# Antibody edits against a Staphylococcus DUF3168 domain-containing protein

Target sequence: MQSAQFQLFNYIFKQVSALGVPVITMRDYHDDVPYPFVMIQSMTDDEHKATFDSYTGRPSATLHIWGLDDDRGAHDALYMQVHNILSDDIALDGYTLFNAQINTNVSDNDTTEQTLIHTTINVEYDAH

Starting antibody Fv, numbered sequentially along each chain: VH: QVHLVQSGSELKKPGASVKVSCKASGYTFTEESMKWVRQAPGQGLEWMGWILIEYEIPAYAQGFTGRFVFSLDTSVDTAFLEISSLKTEDTGIYYCATTLSDIDLPTWKIPSVKSVWGRGTLVTVSS VL: QSVLTQPPSASGTPGQSVNISCSGSSSLLGKRGVYWYQQLPGTAPKLLIYRTNKRPSGVPDRFSGSKSDTSASLAISGLRSEDEADYYCATIVNPLRIKLFGGGTKLTVL

Here is the predicted structure of the unmutated complex.
Amino acid sequence: MQSAQFQLFNYIFKQVSALGVPVITMRDYHDDVPYPFVMIQSMTDDEHKATFDSYTGRPSATLHIWGLDDDRGAHDALYMQVHNILSDDIALDGYTLFNAQINTNVSDNDTTEQTLIHTTINVEYDAH
Amino acid sequence: QVHLVQSGSELKKPGASVKVSCKASGYTFTEESMKWVRQAPGQGLEWMGWILIEYEIPAYAQGFTGRFVFSLDTSVDTAFLEISSLKTEDTGIYYCATTLSDIDLPTWKIPSVKSVWGRGTLVTVSS
Amino acid sequence: QSVLTQPPSASGTPGQSVNISCSGSSSLLGKRGVYWYQQLPGTAPKLLIYRTNKRPSGVPDRFSGSKSDTSASLAISGLRSEDEADYYCATIVNPLRIKLFGGGTKLTVL
């Protein structure tokens, strides 16, 4: 049986990939991935969520949606689909995740050749 | 420093199987992906697919979704390419490759990228 | 078949400049970055250019890249004999993020 964090990553990867957009990790950010795409941030990356999660049994994830500034409606539609996936109760092997707590931040990123819309989604769940 | 060391040449008959190894060193193996590339004799490069190592999620290019399997042994930082039911048209050099990058947060700039390739494994399939 | 088209060969003399072209549909090249790979004789490929015009660590600035909606170009200035190699363009194809290679260009330095 894999940990809740491992299973949550695989769940999100599978569900978001089924939307028909590219899904990557931070390790693939250097690639020229076609917009829009979703990045799932690993719990074992330099982010500090892994240390917080381990003591409470609260599995968590950080997602990033990157899109072009020229189609904000499509970006919002993708965000809503991802948000709906994250909001549901999740049945894992040996865990039930519920009571999703979602925080979203949207910003423009102009450090590239194009202005990008960058949406960051943080989610935490209760688990039993 | 960063190396991908591939197994030696293989001579096989049609219908056999082969397992090509790619041992990584000098970086955290599980944090990266591994890519596989085929080059038939006298031909160009052909991207076979990749595997996301930490979560063991493979992706295969069209034409490589059947007899080709990417696998791992993370205890020895090694990726494998398995080819079953070998055909003569499977003859070629098989490369493993990875790309290492830095990402500067919170700017999301990419200050450096380093591409690392194995030297290739020649697989010859003949009757 | 390959949908990125490269000339099968190119040539130049030491010290001059050469451009290697890579043609494709706007769906492949229009809003996508291009990769360039160098393969010296008898060796593994090496990444020269990513995201159309970025160089990895250790790649000299005499290698540069550019792109339009249907064409990409690798420029090599100050040609040297060690630049004699095969050169491949590539793009990423969705949804699986698999790279698609061009057919390759053999560069001869005379």
């Amino acid at each position: 049986m894999q940990s809740a964090q491992f299973q949550l990553f695989n769940y999100i990867f599978k569900q978001v990939s089924a939307l028909g957009v590219p899904v990557i990790t931070m390790r693939d950010y250097h690639d020229d991935v076609p917009y829009p795409f979703v990045m799932i941030q690993s719990m074992t990356d330099d982010e500090h969520k892994a240390t917080f999660d381990s003591y409470t049994g609260r599995p968590s994830a950080t997602l990033h949606i990157w899109g072009l500034d020229d189609d904000r409606g499509a970006h919002d539609a993708l965000y809503m689909q991802v948000h709906n996936i994250l909001s549901d109760d999740i049945a894992l092997d040996g865990y039930t995740l519920f009571n999703a707590q979602i925080n979203t931040n949207v910003s423009d990123n102009d450090t590239t050749e194009q202005t990008l819309i960058h949406t960051t989604i943080n989610v935490e769940y209760d688990a039993h | 420093q960063v190396h991908l060391v591939q197994s030696g040449s293989e001579l096989k008959k049609p219908g056999a199987s082969v397992k090509v190894s790619c041992k990584a060193s000098g970086y955290t193996f599980t944090e990266e992906s591994m890519k596989w590339v085929r080059q038939a004799p006298g031909q160009g490069l052909e991207w076979m697919g990749w595997i996301l190592i930490e979560y063991e999620i493979p992706a295969y290019a069209q034409g490589f979704t059947g007899r080709f399997v990417f696998s791992l042994d993370t205890s020895v930082d090694t990726a494998f390419l398995e080819i079953s039911s070998l055909k003569t048209e499977d003859t070629g050099i098989y490369y493993c490759a990875t790309t290492l990058s830095d990402i500067d947060l919170p700017t999301w700039k990419i200050p450096s990228v380093k591409s690392v390739w194995g030297r290739g494994t020649l697989v010859t399939v003949s009757s | 078949q390959s949908v990125l088209t490269q000339p099968p060969s190119a040539s130049g003399t030491p010290g001059q400049s050469v451009n290697i072209s890579c043609s494709g549909s706007s769906s492949l090249l229009g809003k996508r970055g291009v990769y360039w790979y160098q393969q010296l004789p008898g060796t593994a490929p090496k990444l020269l250019i990513y995201r159309t015009n970025k160089r990895p660590s250790g790649v000299p600035d005499r290698f540069s890249g550019s792109k339009s909606d249907t064409s990409a170009s690798l420029a090599i200035s100050g040609l040297r004999s060690e630049d004699e190699a095969d050169y491949y363009c590539a793009t990423i194809v969705n949804p699986l993020r698999i790279k698609l290679f061009g057919g390759g260009t053999k560069l001869t330095v005379l």

All structures and outcomes here are computer predictions, not measurements.

## The CDR3 loops and light CDR1

Is heavy S115D positive, negative or null for affinity?

Prediction: null, most likely. Neither serine nor aspartate makes a lasting target contact from this heavy CDR3 position, so the added charge apparently has nothing to act on. The starting design remains the running best.

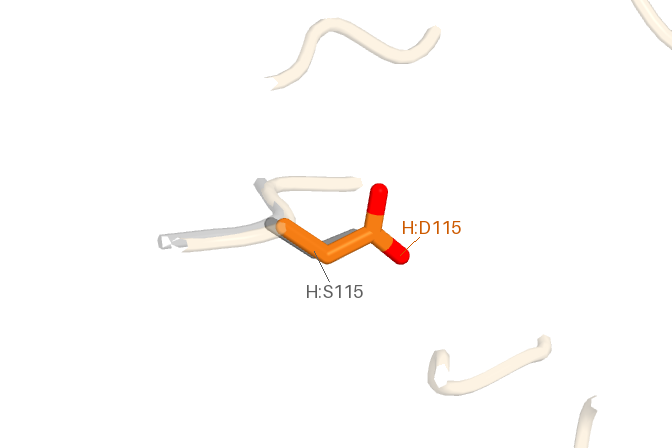
Heavy S115D, with the old side chain gray and the new one orange; target residues, blue in these close-ups, are too distant to appear here. Only one of the repeated predictions is pictured each time, with dashes for its possible hydrogen bonds; the text goes by what most predictions agree on, which may be fewer bonds.

Is the light G33A + light R97L candidate a stronger or weaker binder than the running best?

Prediction: stronger. In CDR1, light A33 keeps glycine's backbone hydrogen bond to target D32 and also rests against that residue. In CDR3, light R97 lies against target P22, I24, D28 and V33, with salt bridges to D28 and D31. Leucine keeps only the nonpolar P22 and V33, and heavy E54 loses a hydrogen bond to target S42.

A compact hydrophobic group may suit this patch better than a long charged one, though the edits' contributions cannot be separated. Both are carried forward.

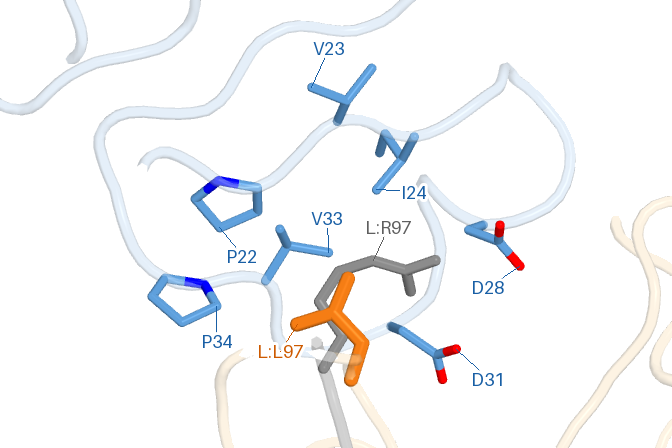
Light R97L with target P22, I24, D28, D31 and V33.

Does heavy T99V gain or lose affinity relative to the running best?

Prediction: it gains. Threonine and valine both sit against target H30 from heavy CDR3. Their shapes are similar, but valine has a methyl in place of the hydroxyl, which may avoid burying a polar group without a partner. Heavy V99 joins the running best.

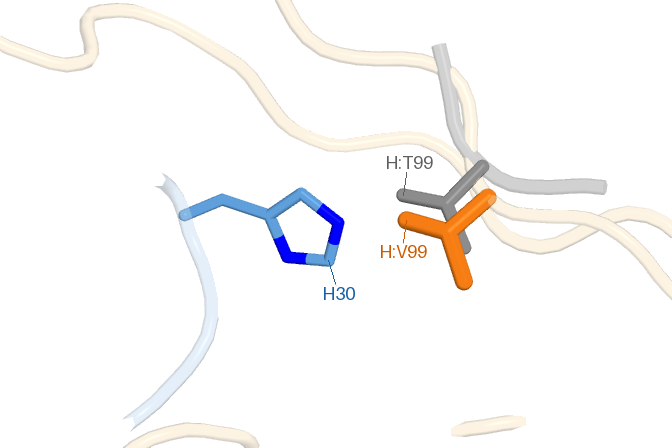
Heavy T99V beside target H30.

## The target's aromatic helix and acidic loop

How would you rate heavy Y55R for affinity: positive, negative or null?

Prediction: most likely strongly negative. Heavy Y55, in CDR2, lies against F6 and F9 on a target helix. Arginine reaches the same residues, but its flexible, charged side chain is probably a poor substitute for a ring on this hydrophobic surface. Tyrosine stays.

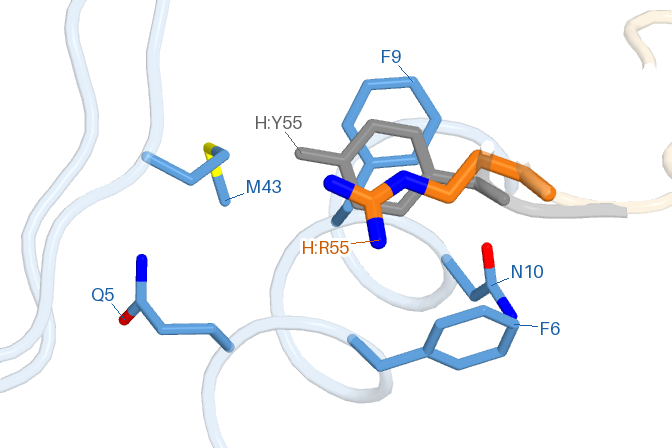
Heavy Y55R near target Q5, F6, F9 and N10.

Does heavy V113N make a stronger or weaker binder than the running best?

Prediction: much weaker. Heavy V113 only grazes target H30, and asparagine only grazes D31, but the wider interface shifts. Heavy E31 loses its backbone hydrogen bond to target R27, heavy I103 leaves target M26, and light R32 leaves target P34. Heavy S33 gains a hydrogen bond to target D28, while heavy E32 comes close to that like charge.

Valine may help hold heavy CDR3 in shape, since its own contact explains little. It is retained.

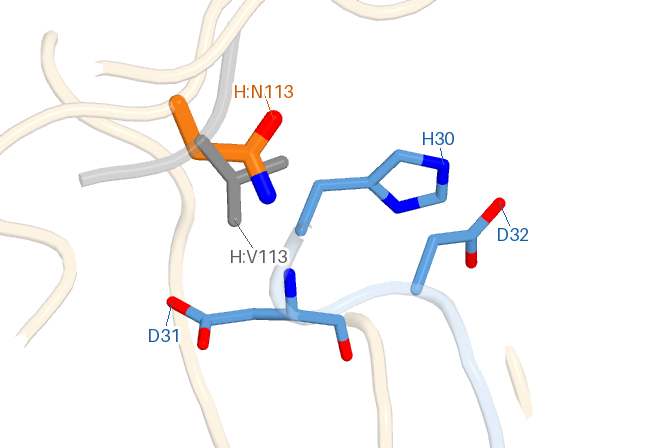
Heavy V113N near target H30, D31 and D32, with the old binder laid onto the new pose.

Would you expect light L97K to lose or gain affinity?

Prediction: it loses a great deal. Light L97 touches target P22, V33 and P34 in the running best. Lysine keeps V33 and moves toward I24 and D28, forming a salt bridge with D28. Light R51 gains hydrogen bonds to the target backbone, but light A33 loses its bond to target D32, and light Y35 no longer rests against that residue.

The salt bridge seems not to repay the disturbed packing, so leucine stays.

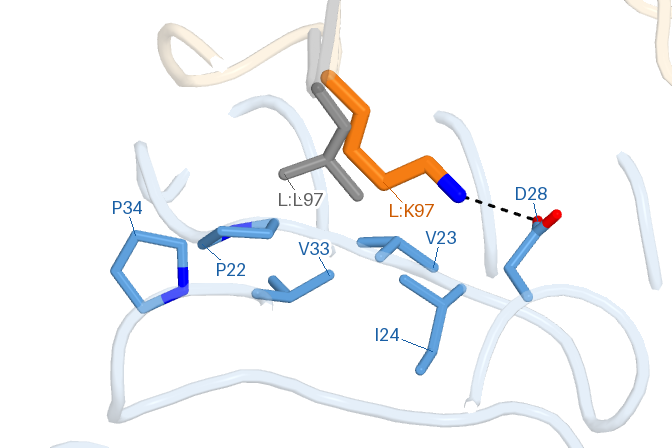
Light L97K among target P22, I24, D28, V33 and P34.

## Around target H30

Rate heavy S101V as positive, negative or null for affinity.

Prediction: null, most likely. Serine and valine both lie against target H30. Light Y50 and light R51 pick up contact with that histidine, and light Y35 with target D31, while light L97 lets go of target P22. Either small side chain seems to fit, and the running best keeps serine.

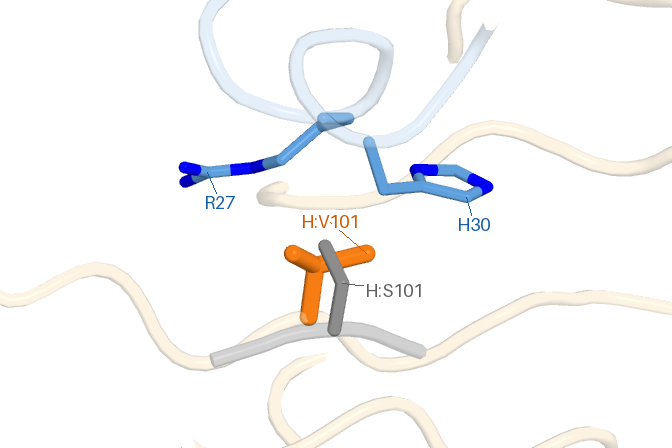
Heavy S101V with target R27 and H30.

Is heavy S101W + light I92E stronger or weaker than the running best?

Prediction: far weaker. Beforehand, heavy S101 touches target H30, and light I92, in CDR3, touches target D31 and D32. The candidate cannot be placed reliably on the target, so its contacts are unknown. Tryptophan may be too bulky, and glutamate may be repelled by the aspartates, but either or both could be responsible. Neither is kept.

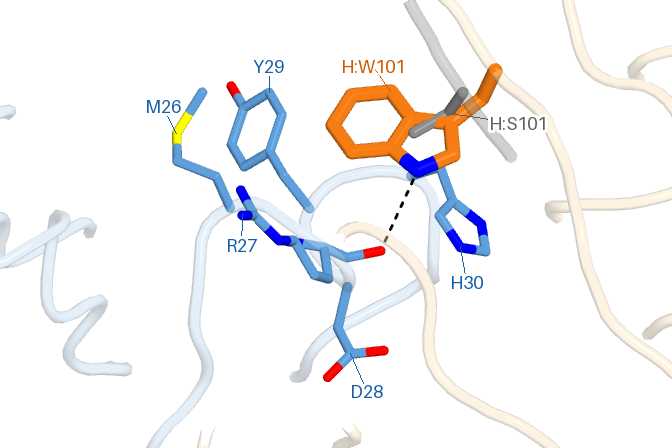
Heavy S101W with target residues M26 through H30.

Can you tell whether heavy I110A loses or gains affinity?

Prediction: it loses affinity. Heavy I110, in CDR3, covers target Y29 and H30, whereas alanine makes no lasting contact. The salt bridge between light K99 and target D31 also disappears. A larger hydrophobic side chain seems necessary to reach these rings, and isoleucine stays.

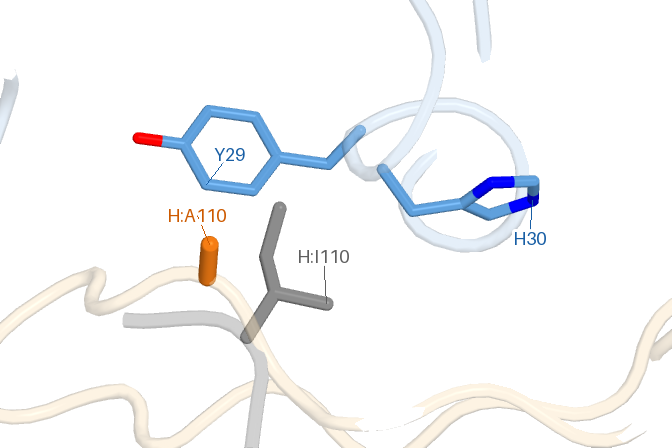
Heavy I110A beside target Y29 and H30.

## The hydrophobic patches

Is the effect of heavy Y55S + light L97F on affinity positive, negative or null?

Prediction: strongly negative, most likely. Heavy S55 keeps tyrosine's contact with target F9 but loses F6. Light F97 touches target I24 and V33, giving up leucine's P22 and P34, while light Y35 and light I92 stop resting against target D32.

Serine may be too small and phenylalanine too large for their sites, but the pair does not reveal each one's cost. Both are dropped.

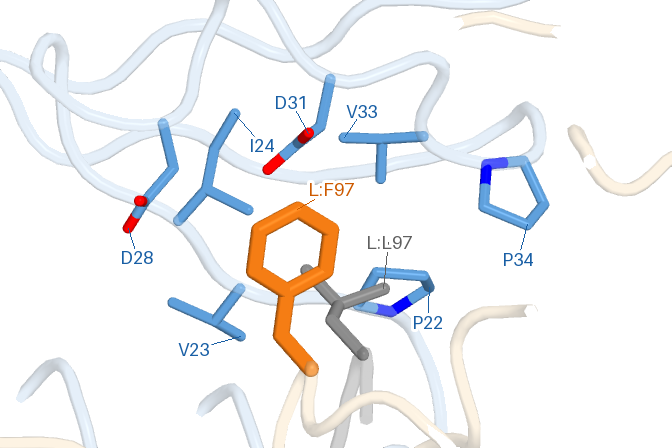
Light L97F among target P22, I24, V33 and P34.

Does heavy W108M bind more strongly or more weakly than the running best?

Prediction: much more weakly. Heavy W108, in CDR3, nestles among target M26 and Y29 and the strand residues M39, H64, W66 and H118. Its backbone also hydrogen-bonds to Y29. Methionine keeps only a touch on Y29, and heavy I103 loses target M26.

Although hydrophobic, methionine probably cannot fill the space as a broad, rigid ring does. Tryptophan stays.

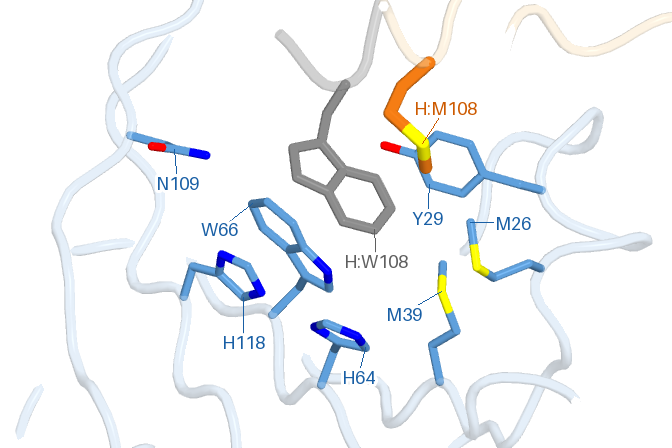
Heavy W108M with target M26, Y29, M39, H64, W66 and H118.

## The edges of the site

Relative to the running best, does light P95V gain or lose affinity?

Prediction: it gains. Light P95, in CDR3, only brushes target P22, while valine settles against both V21 and P22. Light L97 shifts from target P22 to D28. The branched side chain plausibly covers this nonpolar stretch of loop better, and removing proline may also free the backbone. Light V95 is carried forward.

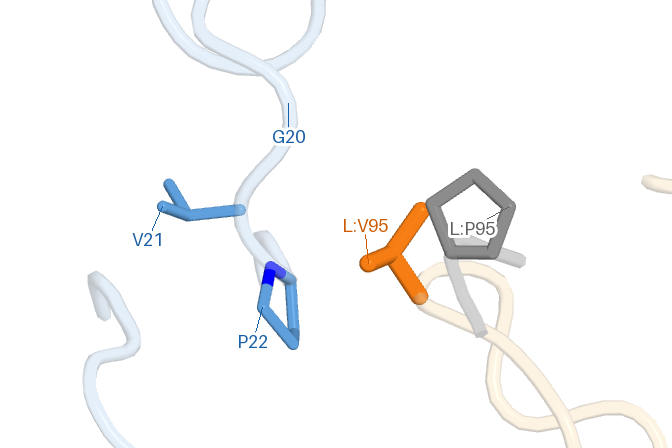
Light P95V beside target G20, V21 and P22.

How does heavy I57P + light V95H rate for affinity: positive, negative or null?

Prediction: most likely strongly negative. Heavy I57 lies along target F9, N10 and F13, but proline holds none of them. Nearby, heavy L52 loses target F9 and heavy Y55 loses target F6. Light H95 keeps valine's contacts with target V21 and P22 and adds G20.

The losses suggest that proline distorts heavy CDR2, though histidine may contribute to the outcome. Neither edit is adopted.

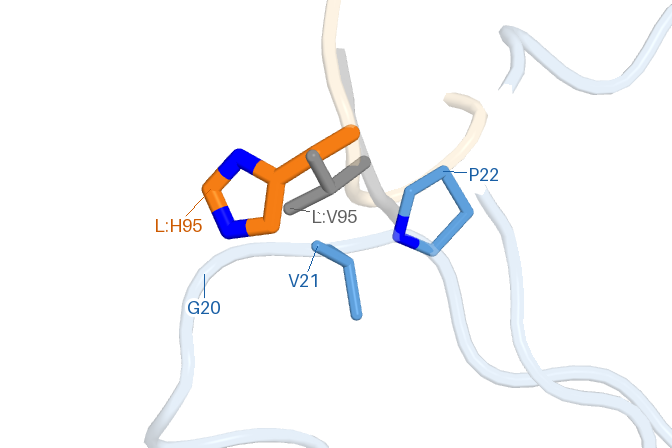
Light V95H beside target G20, V21 and P22.

Is the heavy E32D candidate stronger or weaker than the running best?

Prediction: neither, about on par with it. Heavy E32, in CDR1, rests against target R27, which the shorter aspartate hardly reaches. The charge is preserved, and the closer contact appears to matter little. Glutamate remains.

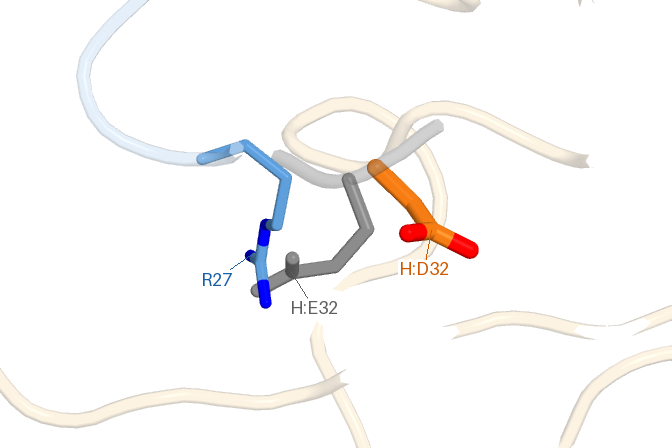
Heavy E32D beside target R27.

## Heavy CDR3 and the target's strands

Would heavy W108I lose or gain affinity?

Prediction: it loses affinity. Isoleucine gives up tryptophan's contacts and touches target T111 and L116 instead. The loop rearranges, with heavy P106 meeting target M26 and H64 and heavy T107 taking over the backbone hydrogen bond to target Y29. However, heavy S101, L105 and I110 lose target H30, M26 and Y29, respectively. The shift seems to compensate only partly, and tryptophan is retained.

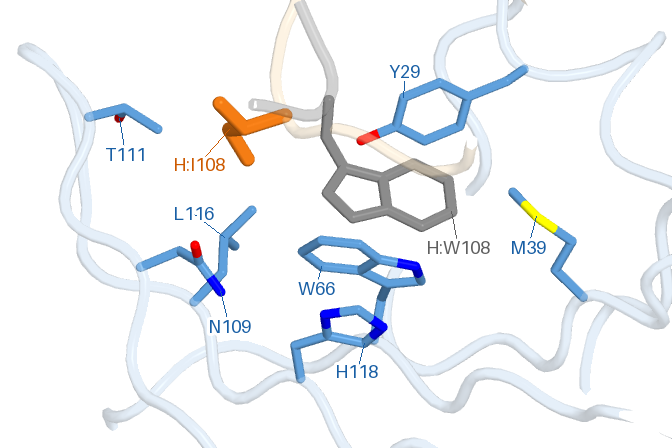
Heavy W108I with target Y29, M39, W66, T111 and L116.

Would you rate heavy W108N as positive, negative or null for affinity?

Prediction: negative, most likely. Asparagine only skims target Y29 and T111. Heavy T107 again bonds to target Y29, heavy P106 now meets target M39 and Q41, and heavy S101, L105 and I110 suffer the same losses.

Polar and nonpolar replacements both fall short, which points to tryptophan's size and shape, so it stays. The loop's adjustment may explain why isoleucine and asparagine cost less than methionine.

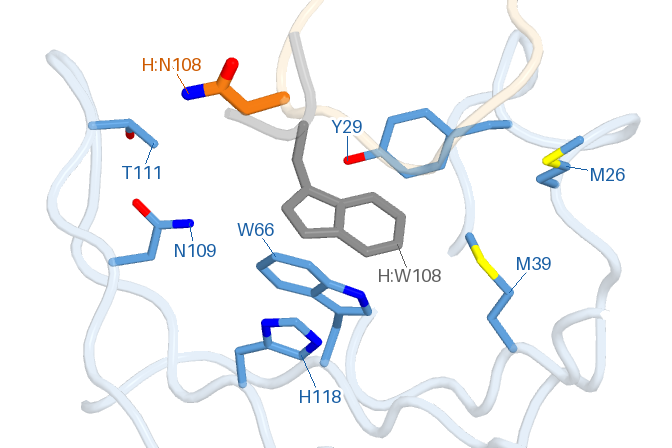
Heavy W108N with target Y29, M39, W66 and T111.

Is heavy L105H + light Y50F a stronger or weaker binder than the running best?

Prediction: neither, roughly level with it. Heavy H105 touches target M26, as leucine does. In the framework, light F50 sits at the fringe of target H30, as tyrosine does. Heavy P111 replaces heavy I110 against target H30, while light R51 and light L97 lose contact with target D31 and D28, respectively. The pair seems tolerated, although opposing effects could cancel, and it is not carried forward.

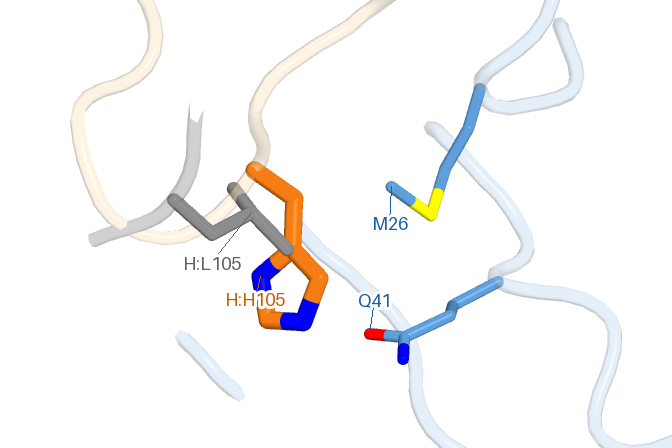
Heavy L105H near target M26 and Q41.

## What the target wants from a binder

The best design overall carries heavy T99V + light G33A + light P95V + light R97L. It is predicted to bind far better than the starting antibody, with a confidently modelled interface.

Final sequence: VH: QVHLVQSGSELKKPGASVKVSCKASGYTFTEESMKWVRQAPGQGLEWMGWILIEYEIPAYAQGFTGRFVFSLDTSVDTAFLEISSLKTEDTGIYYCATVLSDIDLPTWKIPSVKSVWGRGTLVTVSS VL: QSVLTQPPSASGTPGQSVNISCSGSSSLLGKRAVYWYQQLPGTAPKLLIYRTNKRPSGVPDRFSGSKSDTSASLAISGLRSEDEADYYCATIVNVLLIKLFGGGTKLTVL

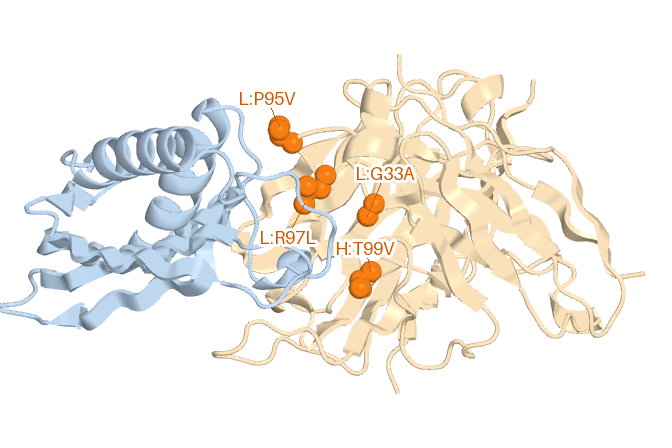
The final complex, with the target pale blue, the binder pale orange and the side chains that differ from the start as orange spheres.

On the heavy chain, the predictions favor tryptophan at 108, against target Y29 and the neighboring strands, and tyrosine at 55, against target F6 and F9. Heavy L52 and I57 extend the hydrophobic cover of that helix. Around target Y29 and H30, they favor valine at heavy 99, isoleucine at heavy 110 and a small residue at heavy 101. Heavy V113 is worth keeping despite its slight contact.

On the light chain, they favor moderately sized hydrophobic residues, V95 and L97, along target V21, P22 and V33. Target D31 and D32 are held by light R32, A33, Y35, R51, I92 and K99 through a mix of hydrogen bonds, salt bridges and packing.

The predictions argue against shrinking heavy W108 or I110, making heavy 113 polar, or placing a positive charge at heavy 55 or light 97, even when that creates a salt bridge. Proline at heavy 57, a bulky ring at heavy 101 or light 97, and an acid at light 92 are also suspect, though each appears only in a paired edit.